A lone phenylalanine stood out in this site on the Hyphomicrobiales plasmid stabilization system protein: it was the only aromatic residue, and the only one on a strand, in a helical surface of aliphatic and charged side chains. The binder was a nanobody, numbered sequentially along its chain. All structures and binding effects described here were computed, not measured.

Target sequence: MKYTVLFSDDAEEDVAELLEYLVPAAGEKVAKRYVDRLIDYCYSFETFPERGVFSNKRPGLRLVGYRRKATIAFQVKGDVVVIARIFHRGRNIDFGDASSDLD

Starting nanobody and first baseline: EVQLVESGGGLVQPGGSLRLSCAASGFILELYVMSWVRQAPGKGLEWIGRINYVGGTKYNPSLESLVTISRDNSKNTLYLQMNSLRAEDTATYYCARGYPTGRGPNIGDLEYWGQGTTVTVSS

Co-folded model of the target and the binder:
């Protein structure tokens, strides 16, 4: 079964805030590369979305880590995966890890 | 240098369709919230819609059924598809760059604007 992956308004804003931090800190190319990979990972939930652990805060909410710097909160509702939030450390993102992953 | 150049305007008959383009240079277009805004003769600016980094679109509710915003990231180009055009859609159409944040229809937050392309809907 293939799920439809959607970003909530809050998750879209979380990505926007990450970009607003990363572009001045690392430049457009590095920021794009990092965020593209994060978004691609979210879209990979279209198959096998039963990842991570359930949150104690909300029924059905799952949490999964991304590169030790971010946590993706999401729910599976029927044939839809809703990306609810993307929590990141912001200024603590290690660009060395992002670069090495491109190799 | 940030530049935005709109194109694709012209004369179209009522009920017709038109696709406008906005070529961006000096920045990576997809990293920013990009908006389309129009101004009919003698009227104020009217926000049409925006697209954000993840491809999420929001539209002015009065125009939502008539317009589609898209982009081609490999060409660094933004598009506005307009359908079922009416005389009231006659305007100058601008593309504009906002901040990376997912800001709403506040045209005051748009930092960089193109010079516009004129669409005239007339029989």
């Amino acid at each position: 079964m293939k799920y439809t992956v959607l970003f909530s308004d809050d998750a879209e804003e979380d990505v926007a805030e990450l970009l607003e931090y990363l572009v001045p800190a690392a430049g457009e190319k590095v920021a794009k590369r990092y965020v593209d990979r994060l978004i691609d990972y979210c879209y990979s939930f279209e198959t096998f979305p039963e990842r991570g652990v359930f949150s104690n805060k909300r029924p059905g909410l799952r949490l999964v880590g991304y590169r030790r710097k971010a946590t993706i909160a999401f729910q599976v509702k029927g044939d839809v995966v809703v990306i609810a939030r993307i929590f990141h450390r912001g200024r603590n993102i290690d660009f060395g890890d992002a670069s090495s992953d491109l190799d | 240098e940030v530049q935005l150049v709109e194109s694709g305007g012209g004369l179209v008959q009522p009920g017709g369709s038109l696709r406008l383009s906005c070529a961006a240079s000096g920045f990576i277009l997809e990293l920013y919230v990009m908006s389309w805004v129009r101004q009919a003769p003698g009227k104020g600016l009217e926000w049409i819609g925006r697209i954000n980094y993840v491809g999420g679109t929001k539209y002015n509710p009065s125009l939502e059924s008539l317009v589609t915003i898209s982009r081609d990231n490999s060409k660094n180009t933004l598009y506005l598809q307009m359908n079922s055009l009416r005389a009231e859609d006659t305007a100058t159409y601008y593309c504009a760059r906002g901040y990376p944040t997912g800001r709403g229809p506040n045209i005051g937050d748009l930092e960089y604007w193109g010079q516009g392309t004129t669409v005239t809907v007339s029989s």

## Candidate 1

E30H + V54K + P100H was predicted to diminish binding greatly and was set aside. In the baseline, binder E30 formed a salt bridge with target K32, V54 lay against target E12, V15 and I39, and P100 against target L19 and E20. The variant could not be placed reliably. Polar groups may have suited the two largely nonpolar contacts poorly.

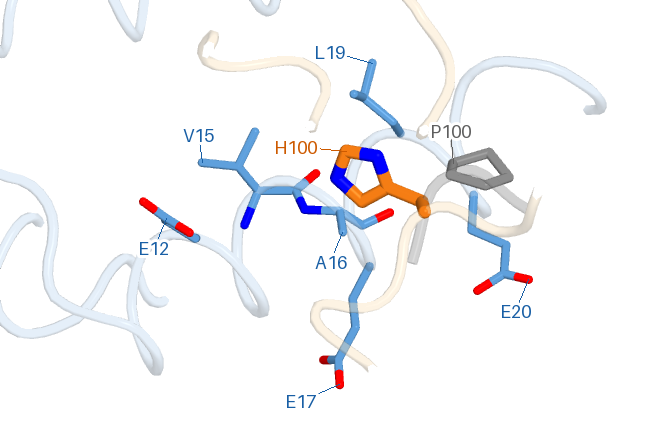
P100H, laid onto the earlier pose, with the old side chain gray, the new one orange and target residues, including L19 and E20, blue. Here and below, any dashes link polar atoms that lie close in one sampled model; the text counts only contacts that most of the models share.

## Candidate 2

I28N + L31Y left the nanobody far less likely to bind, by the model, and was dropped. Both original CDR1 residues rested against target E28 and K32, whose side chains offer nonpolar stems beneath their charged tips. No dependable pose emerged, so the polarity of asparagine and the bulk of tyrosine remained only possible causes.

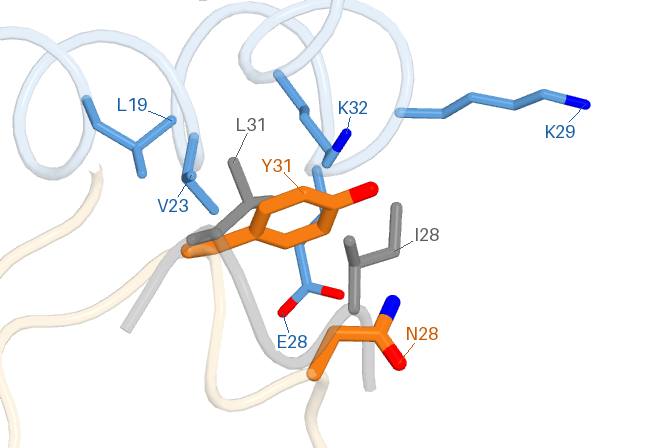
I28N + L31Y, with target E28, K29 and K32.

## Candidate 3

Y53K + P100N sharply diminished predicted binding, and the baseline stood. Binder Y53, in CDR2, had covered target V15, L19, V35 and I39 while hydrogen bonding to D36. Lysine was probably a poor replacement on this hydrophobic patch, although the proline changed too and the variant's placement was uncertain.

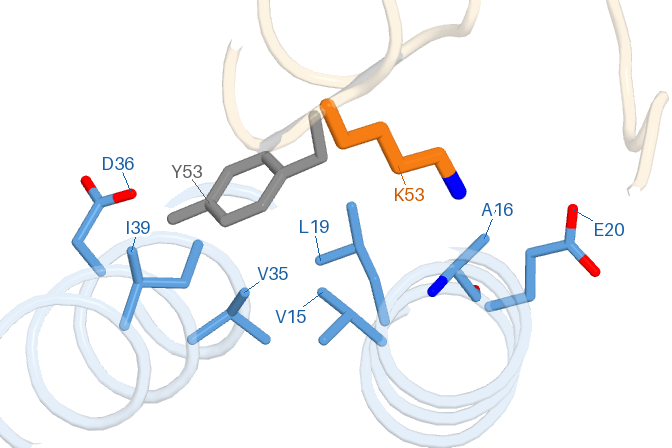
Y53K, with target V15, L19, V35, D36 and I39.

## Candidate 4

K58Y alone was predicted to diminish binding severely and was not kept. The CDR2 lysine had formed a salt bridge with target D9, which neutral tyrosine could not reproduce. Positive charge seemed useful beside this acidic stretch, though no trustworthy pose was available to support that reading.

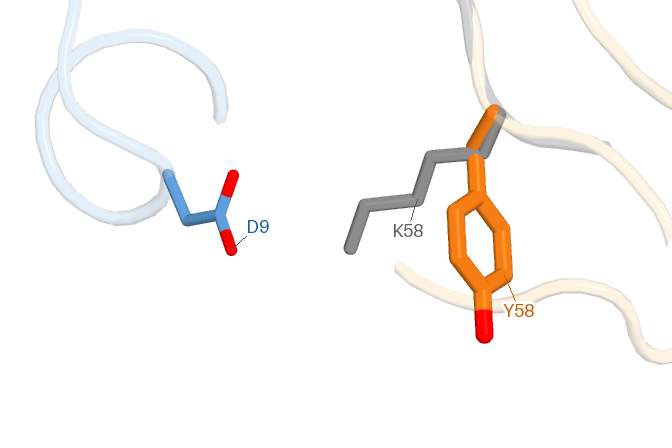
K58Y, laid onto the earlier pose, with target D9.

## Candidate 5

N52R + G102S was predicted to boost binding greatly and became the baseline. In CDR2, a hydrogen bond from N52 to target E12 gave way to salt bridges from arginine to both E12 and E13. In CDR3, glycine had grazed target E13, and serine made no lasting contact.

Elsewhere, binder I28 reached target K29, the T101 backbone hydrogen bonded to target E20, and V54 exchanged target E12 for F7. Either charge pairing or a resettling of the loops could have explained the gain.

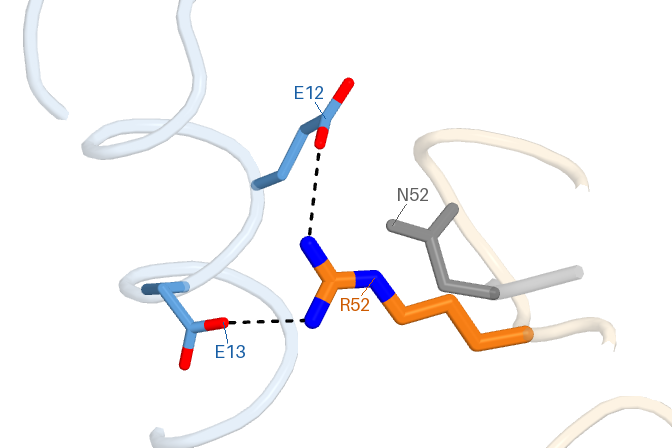
N52R, with target E12 and E13.

## Candidate 6

With V54F, the nanobody was more likely to bind, by the model, and the substitution was carried forward. The CDR2 ring kept valine's contacts with target F7, V15 and I39 and added E12. Fuller coverage of this patch apparently outweighed two losses: the bridge from binder R52 to target E13, and the hydrogen bond from binder Y53 to the backbone of target D36.

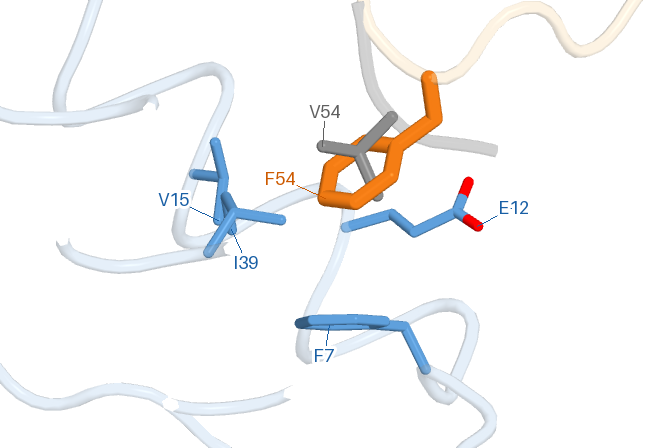
V54F, with target F7, E12, V15 and I39.

## Candidate 7

Y32H + R52H greatly diminished computed binding and was discarded. Binder H32, in CDR1, preserved tyrosine's hydrogen bond to target E28 but lost the packing against it. Binder H52 touched target E12 without arginine's salt bridge. Histidine, smaller than either predecessor and mostly neutral, may have fallen short at one position or both.

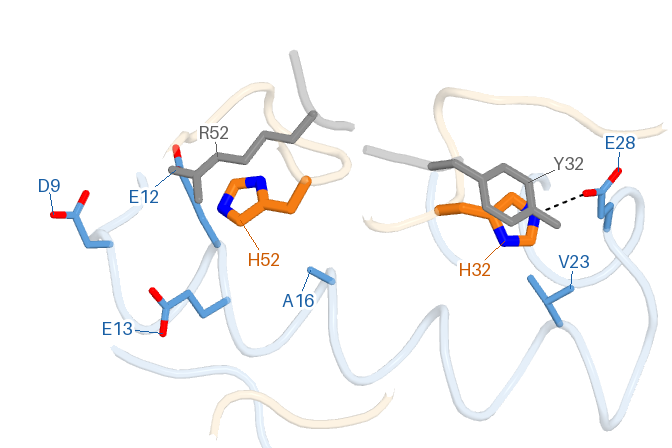
Y32H + R52H, with target residues including E12 and E28.

## Candidate 8

By the model, F27H + Y53V + P100K was far less likely to bind, so the baseline stayed. Binder F27 had only brushed target E28, whereas Y53 and P100 both leaned on target L19 and its neighbours. No credible pose was found. Removing the tyrosine ring and bringing a charge toward that leucine were both plausible costs.

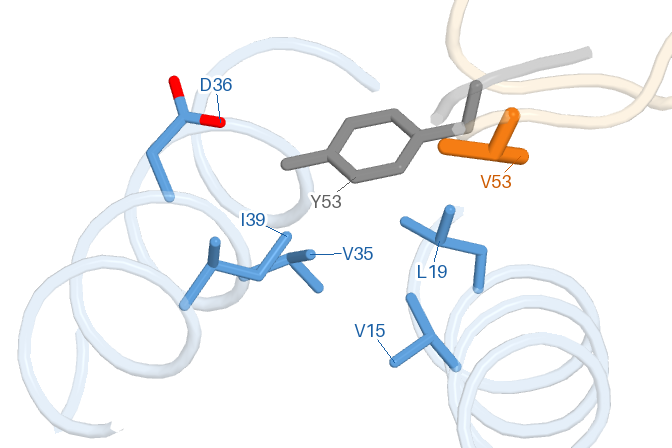
Y53V, with target V15, L19, V35, D36 and I39.

## Candidate 9

F54K + Y99N + T101R was predicted to diminish binding steeply and was rejected. Of the four target residues under binder F54, lysine retained only I39. In CDR3, position 99 still hardly reached target E20, while R101 formed salt bridges with target E13 and E20 in place of threonine's hydrogen bonds to E20. The new charge pairs seemingly could not repay the lost contacts.

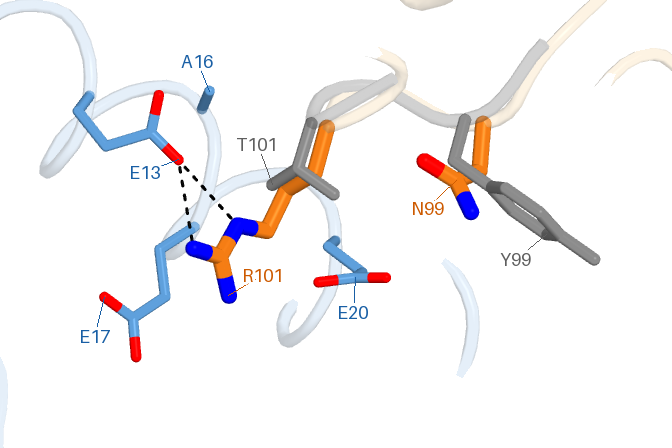
Y99N + T101R, with target E13, A16, E17 and E20.

## Candidate 10

Y99S + T101S left predicted binding essentially unchanged and was not adopted. Binder S99 gained a hydrogen bond to target E20. Binder S101 kept threonine's hydrogen bonds to that glutamate but, lacking the methyl group, no longer touched target E17. A small gain and a small loss may have cancelled.

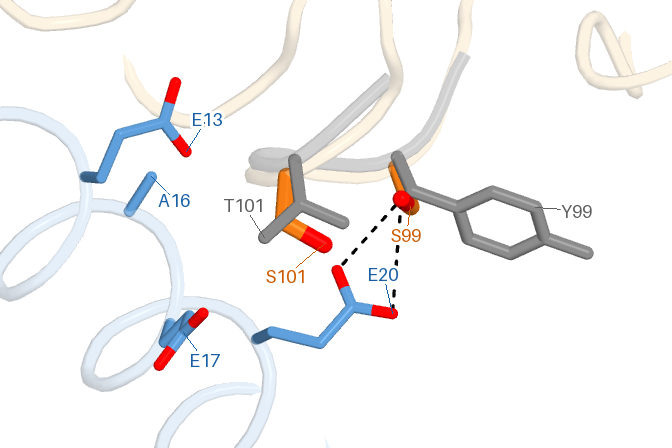
Y99S + T101S, with target E13, A16, E17 and E20.

## Candidate 11

The G55A variant was about as likely to bind as the baseline, by the model, and glycine was retained. Neither residue at this CDR2 position held a steady contact with the target. Binder Y53 picked up a contact with target I39, without evident benefit.

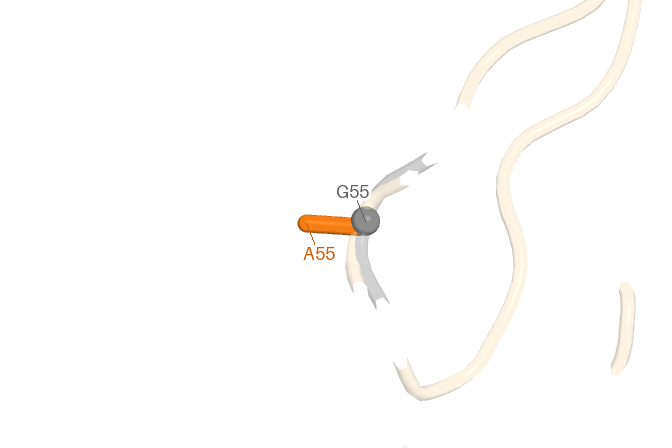
G55A, with no target residue near enough to be drawn.

## Candidate 12

F27K + T101W heavily diminished modelled binding and went no further. Binder T101 had fitted against target A16, E17 and E20, where tryptophan may have been too large. Binder F27 scarcely met the target but might have supported the shape of CDR1. Without a reliable pose, both explanations stayed tentative.

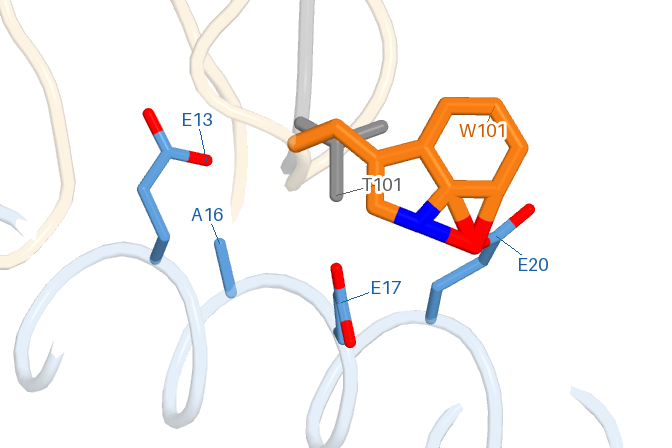
T101W, with target E13, A16, E17 and E20.

## Candidate 13

R52N + Y99S + R103K was predicted to boost binding, and all three substitutions entered the baseline. Restoring binder N52 gave up the salt bridge to target E12. In CDR3, however, two glancing contacts became defined ones: S99 hydrogen bonded to target E20, and K103 formed a salt bridge with target E13. These may have compensated, and arginine at position 52 was evidently dispensable in this setting.

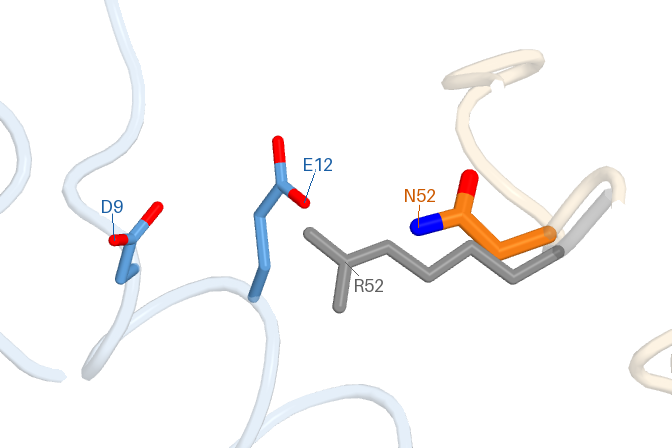
R52N, with target D9 and E12.

## Candidate 14

I28E + Y53F made binding less likely, by the model, and was not retained. The binder's new glutamate kept the backbone hydrogen bond and packing with target E28 but lost target K29 and K32, and it may have been repelled by its acidic partner. Binder F53 preserved the hydrophobic contacts but lacked the hydroxyl that had bonded to target D36. Either change could have been responsible.

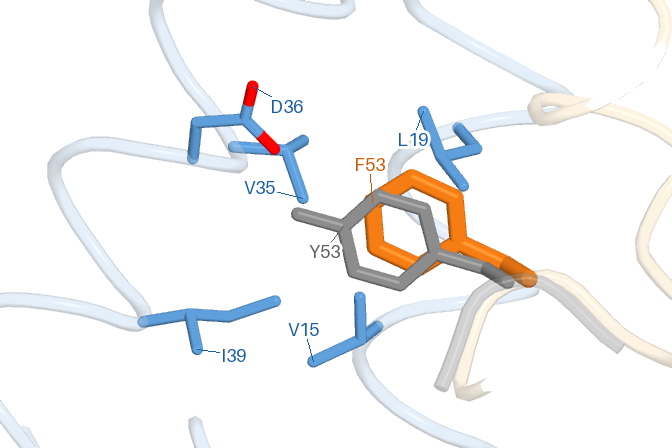
Y53F, with target V15, L19, V35, D36 and I39.

## Candidate 15

P100N on its own diminished predicted binding, so proline stayed. It had nestled against target L19 and E20, whereas asparagine only skimmed E20. Binder N52 gained a hydrogen bond to target E12, but binder I28, Y53 and S99 lost their respective contacts with target K29, V15 and E20. Proline therefore seemed to supply both nonpolar surface and a loop shape that seated other residues.

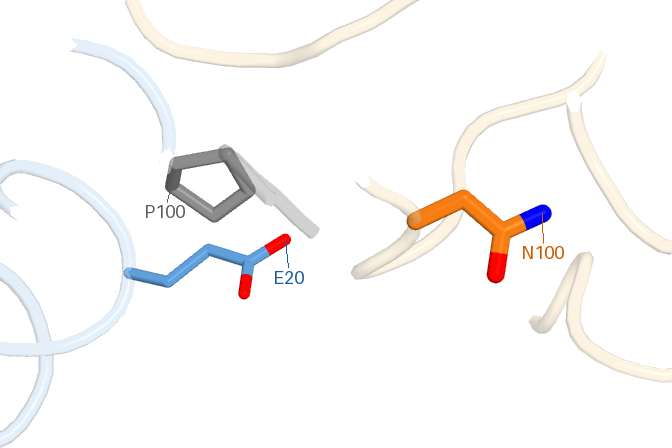
P100N, with the old binder laid onto the new pose, and target E20.

## Candidate 16

E30D made no appreciable difference to predicted binding, and the baseline was kept. Like glutamate, the shorter CDR1 aspartate paired with target K32 while lying near the like charge of target D36. Side-chain length appeared to matter little between these two acids.

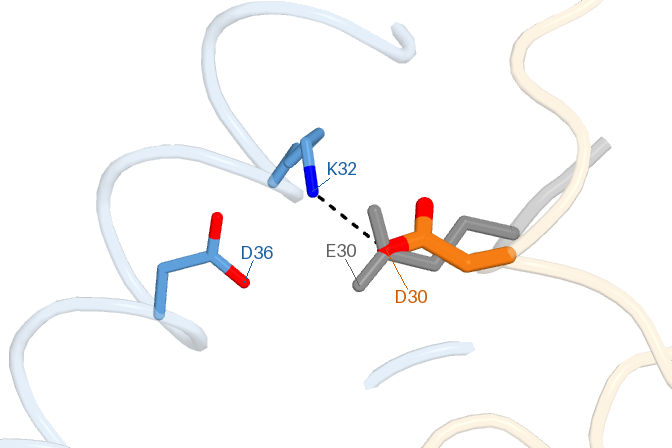
E30D, with target K32 and D36.

## What the predictions favored

The best design overall was candidate 13, which differed from the start by V54F + Y99S + G102S + R103K. By the model, it was far more likely to bind than the starting nanobody, and its interface was predicted with confidence.

Final sequence: EVQLVESGGGLVQPGGSLRLSCAASGFILELYVMSWVRQAPGKGLEWIGRINYFGGTKYNPSLESLVTISRDNSKNTLYLQMNSLRAEDTATYYCARGSPTSKGPNIGDLEYWGQGTTVTVSS

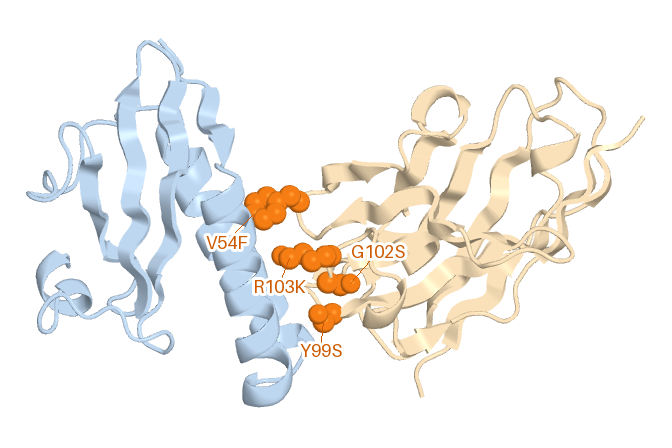
The whole final complex, with the target pale blue, the binder pale orange and side chains that differ from the start as orange spheres.

The predictions favored two aromatic CDR2 residues over the target's hydrophobic patch: Y53 on target V15, L19, V35 and I39, with a hydrogen bond to D36, and F54 extending to target F7. In CDR3 they favored P100 against target L19, flanked by small hydroxyl-bearing residues bonded to target E20. In CDR1, I28, L31 and Y32 covered the region of target E28 and K32, and either acid served at position 30.

Positive charge suited the target's acidic edge in particular places. Binder K103 paired with target E13, and K58 was strongly preferred to tyrosine, although its bridge to target D9 was not among the final contacts. The predictions disfavored designs with lysine or other replacements that lost packing at positions 53, 54 and 100, bulky residues at 101, or polar residues at 28. Of those warnings, only the one against asparagine at 100 rested on a single substitution.